Scientist: A cysteine sits in a loop between strands of our target, a YcfA-like protein, facing an antibody Fv.

The target reads: MTAQKIFRDLGWTKTNESQCSIIYEKGFRTISFLRNSNDLNIVDSSGHIDMECLKAILQQCKELGWIDN

The starting Fv reads: VH: QVQLVQSGAEVKKPGSSVKVSCKASGGYKRFPNYHWVRQAPGQGLEWMGEILERFGATDYNQRFKGRVTITADESTSTAYMELSSLRSEDTAVYYCARIEALGESVVITIWGQGTLVTVSS VL: DIVMTQTPLSLSVTPGQPASISCRSSQSLVDSDADEHLHWYLQKPGQSPQLLIYEASSRASGVPDRFSGSGSGTDFTLKISRVEAEDVGVYYCMQSTPSTDTFGQGTKLEIK

Predicted starting complex, target first:
């Protein structure tokens, strides 16, 4: 199951996709995968990332080649 | 809703540089991504590059690498494209454009009015 | 780079008649989620390009239903069921895979 499908099933929308980044948004929350620096930026005022969201993040990192499958 | 307003037409000599601005107004977007596309007279559309405003991340068409610099100023919601070492074949209309999420895709949807740059001796 | 090839490059149509424009890519534009990264734009005389069709077959907001898109993989088609005078301009296909964005050469549509 692709990262995009996992994020979509969790209610996130992909709002940016390019050689620069992949960005998902849900309300005021954002998760940005930054290709130029191979890291991510998370904006979430609740201070929580549940395990389903973490699975989506990990899958995106695998698809980007940042971590091993 | 969102409008992209570009700077006015310019006439340049070969070997000089041009910097075109693109100001976004209306509709806030947290992570704007701006694209630049040019069109020589009677020719098709040619993608030049993009910038993710918030992080200053850029990607360029290799055809233009070394001559194109794309920047943005988040405080004024303005993107810039600078093309250096101008040649007569750089005479074109230069468009800025912005992506929006549509369905499952992120698609160039909003276009500026275009800026004519004429390079003549 | 992905090469986008449009045919025909020019089209002259009697008002009320159908028109069909083909776009072929050098590589498949479908991703692992089965989404087609192929879009169509119209540039009317003297205007900026405007989005007509996204994801091969979805009409953009405000686009009349006489415009339809189809195709998958490497072969895509834009159809106009009944051409009207305001449809004149140049039609471009564009791919937006995670590589460099690329446009087709354009198809100029004129009224006979």

Colleague: All structures and outcomes here are computed, with no experimental confirmation. H: and L: mark the binder's heavy and light chains, target residues go unprefixed, and numbering is sequential along each chain.

Scientist: Does the L:P98E mutant outperform the starting design?

Colleague: No, predicted binding is on par. Either residue hydrogen-bonds to Q19 through its backbone, so the side chain may matter little.

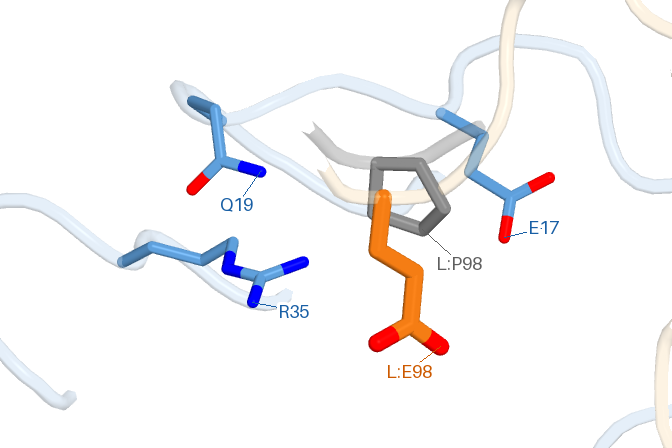
L:P98E near E17, Q19 and R35, with the old side chain gray, the new orange and target residues blue. In every panel, a dashed line is a polar contact in that particular model; a bond that most other predictions lack is treated as absent in the text.

Scientist: Estimate whether H:K29L improves, impairs or maintains binding.

Colleague: It is predicted to maintain it. Lysine only grazes T15, and leucine finds no lasting contact. H:E104 loses its hydrogen bonds to Q4 without apparent cost.

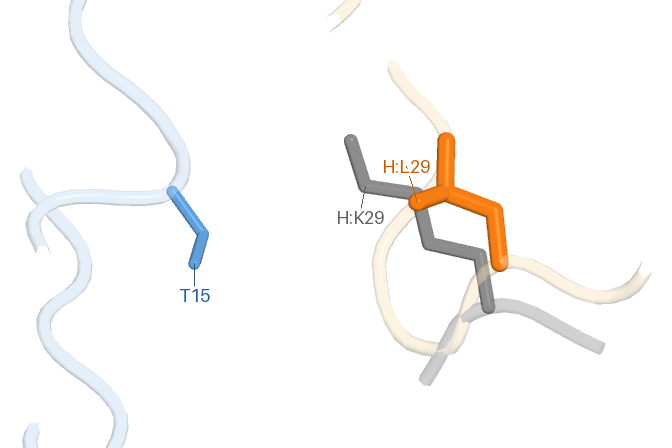
H:K29L beside T15.

Scientist: Judge L:D33Y: does binding drop?

Colleague: No, predicted binding holds steady. Aspartate hydrogen-bonds to T2 and touches K5; tyrosine lies against T2 and Q4 and bonds to E63. H:E104 loses a bond to Q4, and the changes seem to cancel.

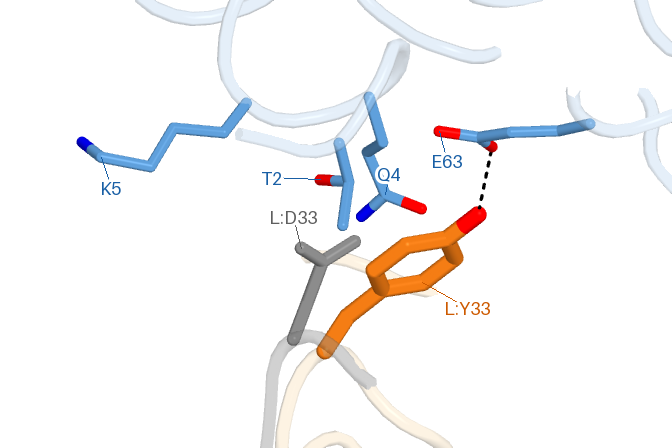
L:D33Y with T2, Q4, K5 and E63.

Scientist: Briefly: H:E50L and binding?

Colleague: Predicted to impair it. Glutamate hydrogen-bonds to S18 and rests against the loop cysteine, C20. Leucine cannot supply that bond, a plausible cause, though the mutant cannot be placed reliably.

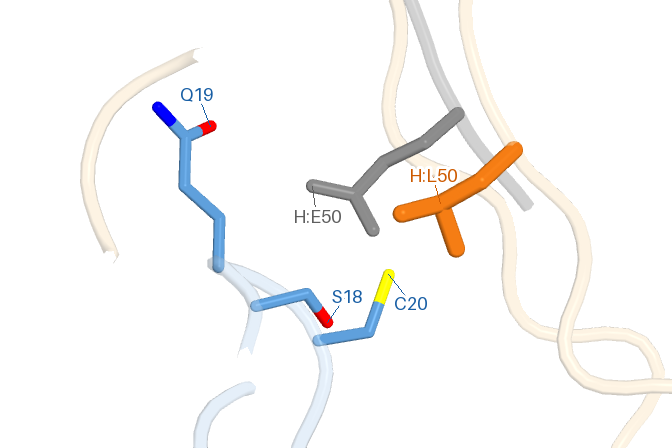
H:E50L with S18, Q19 and C20.

Scientist: True or false: H:F55M changes binding very little.

Colleague: True, as modelled. Phenylalanine covers S32, L34 and N41 on the strands. Methionine, also hydrophobic, retains L34 and N41, which apparently suffices. The starting Fv remains the working design.

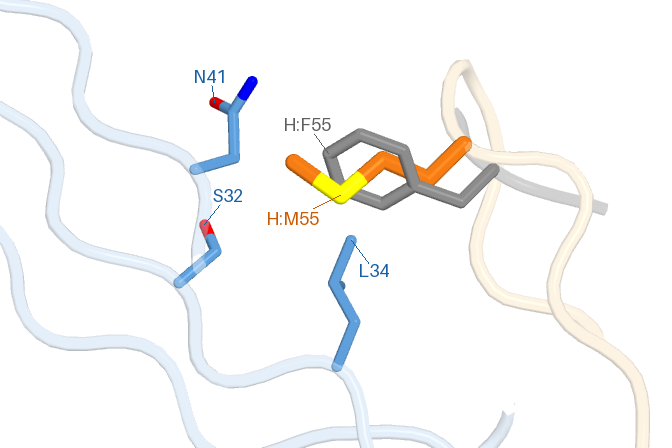
H:F55M with S32, L34 and N41.

Scientist: Does H:D59R outperform the working design?

Colleague: Yes, it is predicted to, and the swap is kept. Aspartate merely touches Q19. Arginine also reaches C20 and hydrogen-bonds to N36 and the R35 backbone, seemingly outweighing the nearby positive charge of R35. Meanwhile H:N33 gains a bond to S18, and H:E50 to the Q19 backbone.

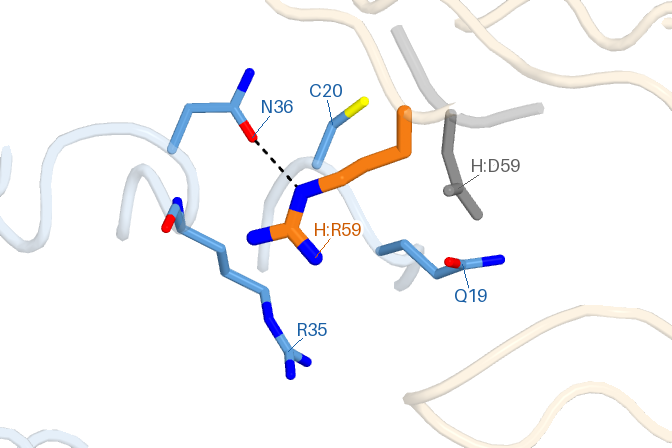
H:D59R with Q19, C20, R35 and N36.

Scientist: What is your estimate for L:D35P?

Colleague: Binding is expected to stay level, so the swap is left out. Aspartate only brushes Q4 and proline has no stable contact, so little seems at stake.

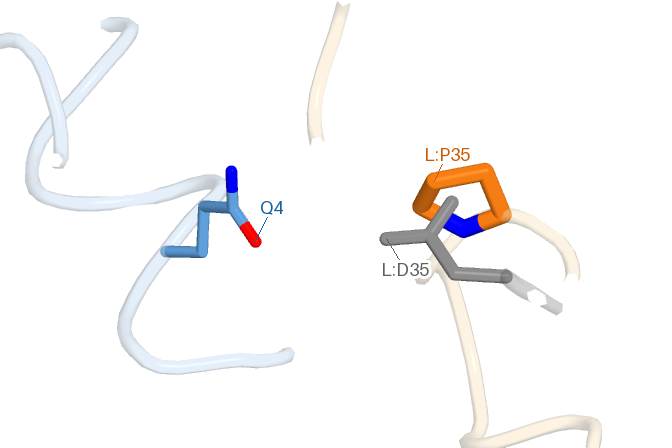
L:D35P near Q4.

Scientist: Judge L:D33N: does binding drop?

Colleague: No, predicted binding climbs, and asparagine joins the working design. It keeps the hydrogen bond to T2 and adds bonding and packing with Q4, although H:E104 loses its backbone bond there. An amide can donate as well as accept hydrogen bonds, which may suit these polar neighbours.

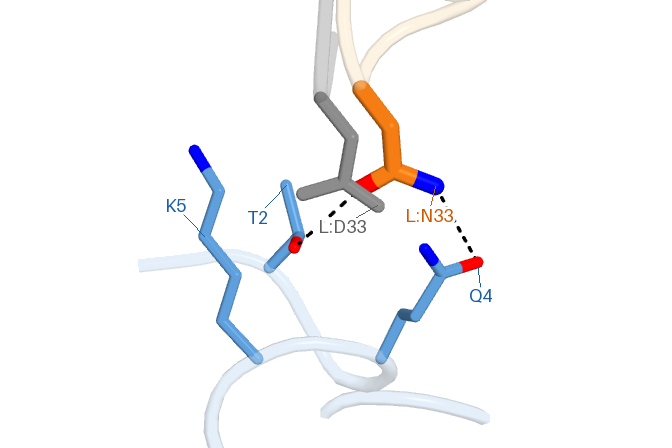
L:D33N with T2, Q4 and K5.

Scientist: Briefly: L:N33I and binding?

Colleague: Impairs it, by prediction. Isoleucine touches T2 and E63 but gives up asparagine's hydrogen bonds to T2 and Q4. Its packing apparently cannot replace them.

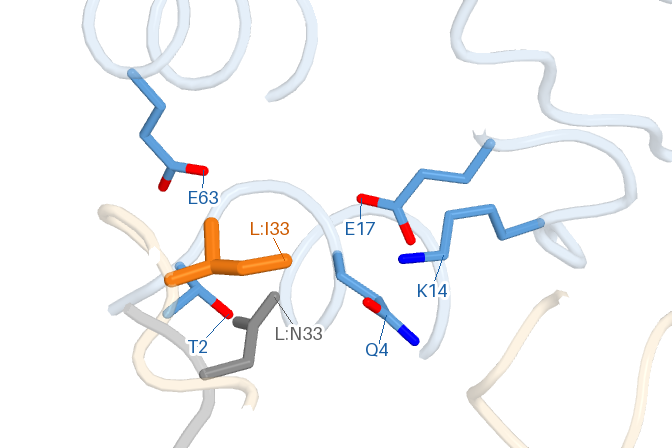
L:N33I with T2, Q4 and E63.

Scientist: True or false: H:L52M changes binding very little.

Colleague: False; predicted binding deteriorates sharply. Leucine nestles against C20 and I23. Longer, unbranched methionine may fit badly there, but the mutant has no dependable structure to confirm that.

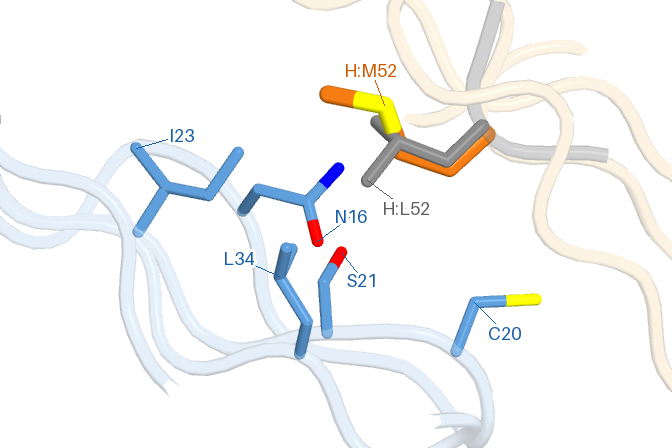
H:L52M with C20, S21 and I23.

Scientist: Does H:N33M outperform the working design?

Colleague: No, it is predicted to fall far short. Asparagine hydrogen-bonds to S18, and methionine probably leaves that hydroxyl without a good partner. The mutant's placement is uncertain, so its contacts are unknown.

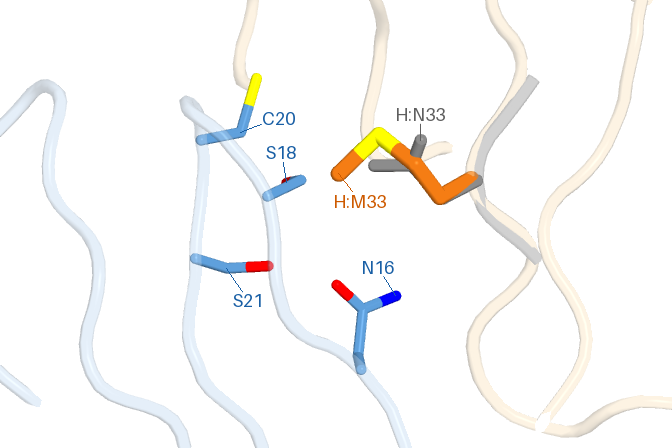
H:N33M with N16, S18, C20 and S21.

Scientist: Estimate the effect of L:S32I.

Colleague: It is expected to improve binding, and it is carried forward. Serine scarcely reaches T2 and E63, whereas isoleucine settles against both. Even polar residues have carbon surfaces, which the bulkier side chain probably covers.

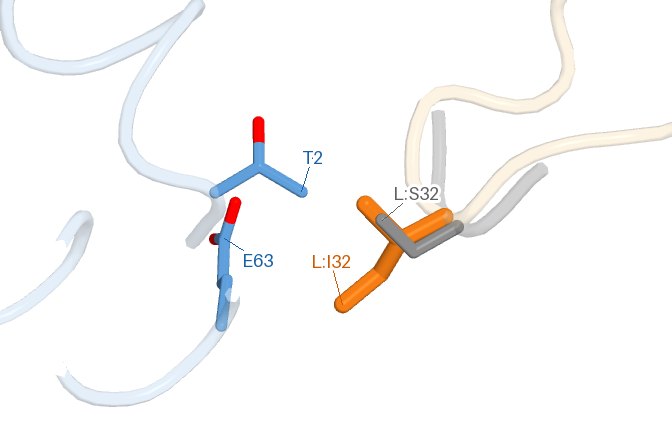
L:S32I with T2 and E63.

Scientist: Judge H:T58Y: does binding drop?

Colleague: Yes, predicted binding drops. The backbone hydrogen bond to N36 survives, and the ring adds no contact. H:R59 loses touch with C20, but other residues gain contacts with Q19 and N36, so the cause is unclear.

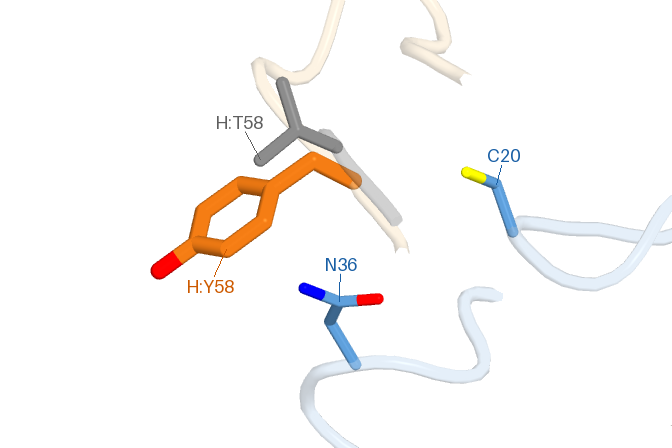
H:T58Y with C20 and N36.

Scientist: Briefly: L:N33S and binding?

Colleague: Predicted to impair it. Serine is polar but seems too short, only skimming T2 and Q4 where asparagine hydrogen-bonds to both.

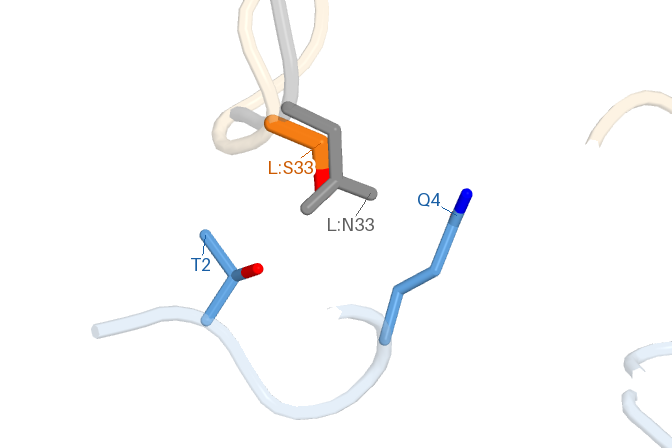
L:N33S with T2 and Q4.

Scientist: True or false: L:N33Q changes binding very little.

Colleague: False; modelled binding deteriorates. Glutamine still lies against T2 and Q4, but without asparagine's hydrogen bonds. Its extra carbon probably puts the amide out of position.

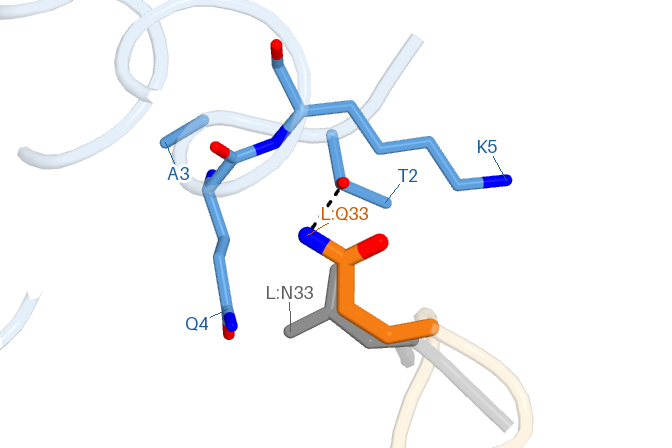
L:N33Q with T2, A3, Q4 and K5.

Scientist: Does H:N33E outperform the working design?

Colleague: Yes, by prediction, and it is adopted. Asparagine bonds only to S18, while glutamate bonds to N16, S18 and S21. These amide and hydroxyl donors plausibly welcome a carboxylate, which also fits methionine's poor showing. Elsewhere, H:K29 gains a bond to the T15 backbone and H:L52 loses contact with I23.

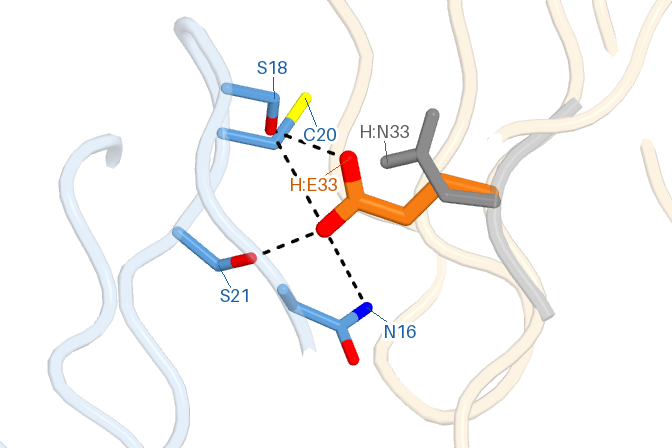
H:N33E with N16, S18, C20 and S21.

Scientist: Estimate whether L:H37K improves, impairs or maintains binding.

Colleague: It is predicted to improve it, so lysine stays. Histidine hardly reaches E17, whereas the longer, positively charged lysine forms a salt bridge with it. That seems to outweigh the like charge of nearby K14 and the loss of contact between L:I32 and T2.

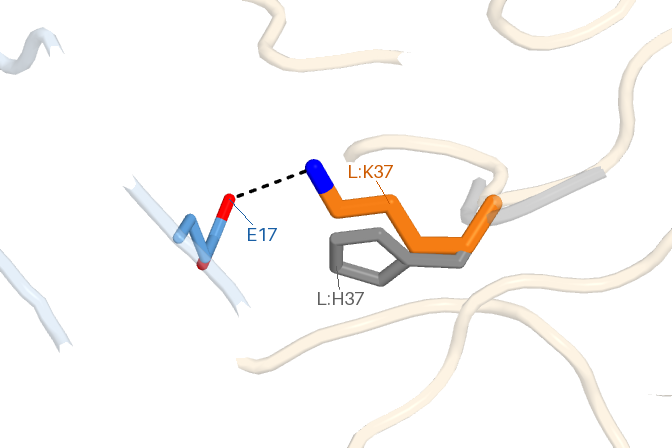
L:H37K beside E17.

Scientist: Judge L:D31E: does binding drop?

Colleague: Yes, predicted binding drops steeply. Aspartate sits near the similarly charged E17, and glutamate has no persistent target contact. However, L:I32 loses E63, and L:N33 loses its bond and packing with T2. The longer side chain may disturb the loop that positions them.

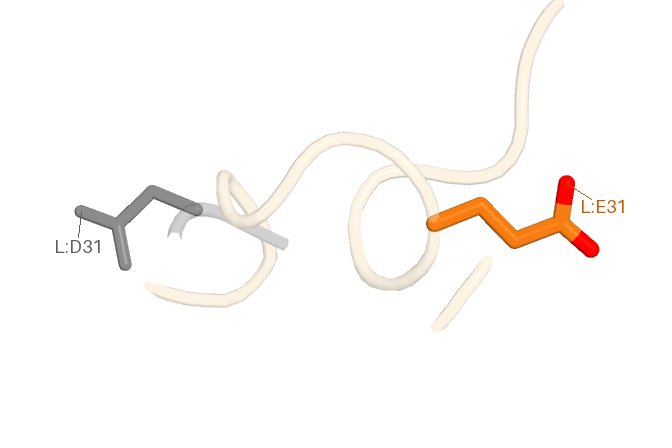
L:D31E, with the old binder laid onto the new pose and no target residue close enough to draw.

Scientist: Which design comes out best overall?

Colleague: The one carrying H:N33E+H:D59R+L:S32I+L:D33N+L:H37K, predicted to bind far better than the start, with a confidently modelled interface.

It reads: VH: QVQLVQSGAEVKKPGSSVKVSCKASGGYKRFPEYHWVRQAPGQGLEWMGEILERFGATRYNQRFKGRVTITADESTSTAYMELSSLRSEDTAVYYCARIEALGESVVITIWGQGTLVTVSS VL: DIVMTQTPLSLSVTPGQPASISCRSSQSLVDINADEKLHWYLQKPGQSPQLLIYEASSRASGVPDRFSGSGSGTDFTLKISRVEAEDVGVYYCMQSTPSTDTFGQGTKLEIK

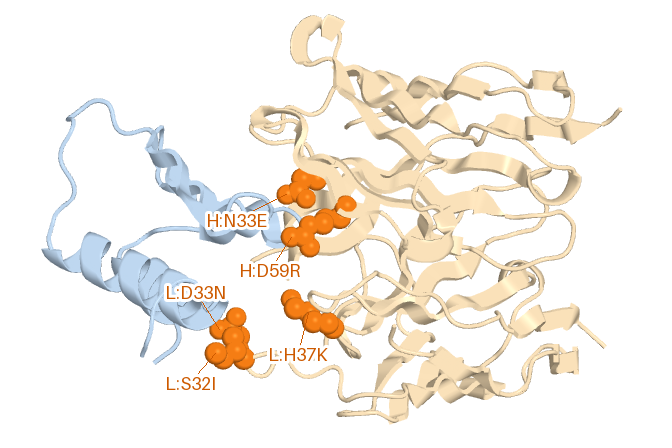
The final complex, with the target pale blue, the binder pale orange and side chains that differ from the start as orange spheres.

Scientist: What does this target want from a binder?

Colleague: The predictions favor polar partners around the C20 loop: glutamate at H:33 for N16, S18 and S21, glutamate at H:50 for S18 and Q19, and arginine at H:59 for N36 and the backbones of Q19 and R35. On the light chain, they favor asparagine at L:33 for T2 and Q4, isoleucine at L:32 against E63, and lysine at L:37 opposite E17.

Hydrophobic side chains cover the strands, with phenylalanine or methionine serving at H:55. H:F31 and H:V106 also pack there, while H:R30 and H:E104 form salt bridges with E25 and R8 respectively, though no swap tests these positions.

The predictions disfavor hydrophobic replacements for the hydrogen-bonding residues, namely methionine at H:33, leucine at H:50 and isoleucine at L:33, as well as tyrosine at H:58. They also warn against treating similar side chains as interchangeable, preferring leucine to methionine at H:52, aspartate to glutamate at L:31, and asparagine to serine or glutamine at L:33.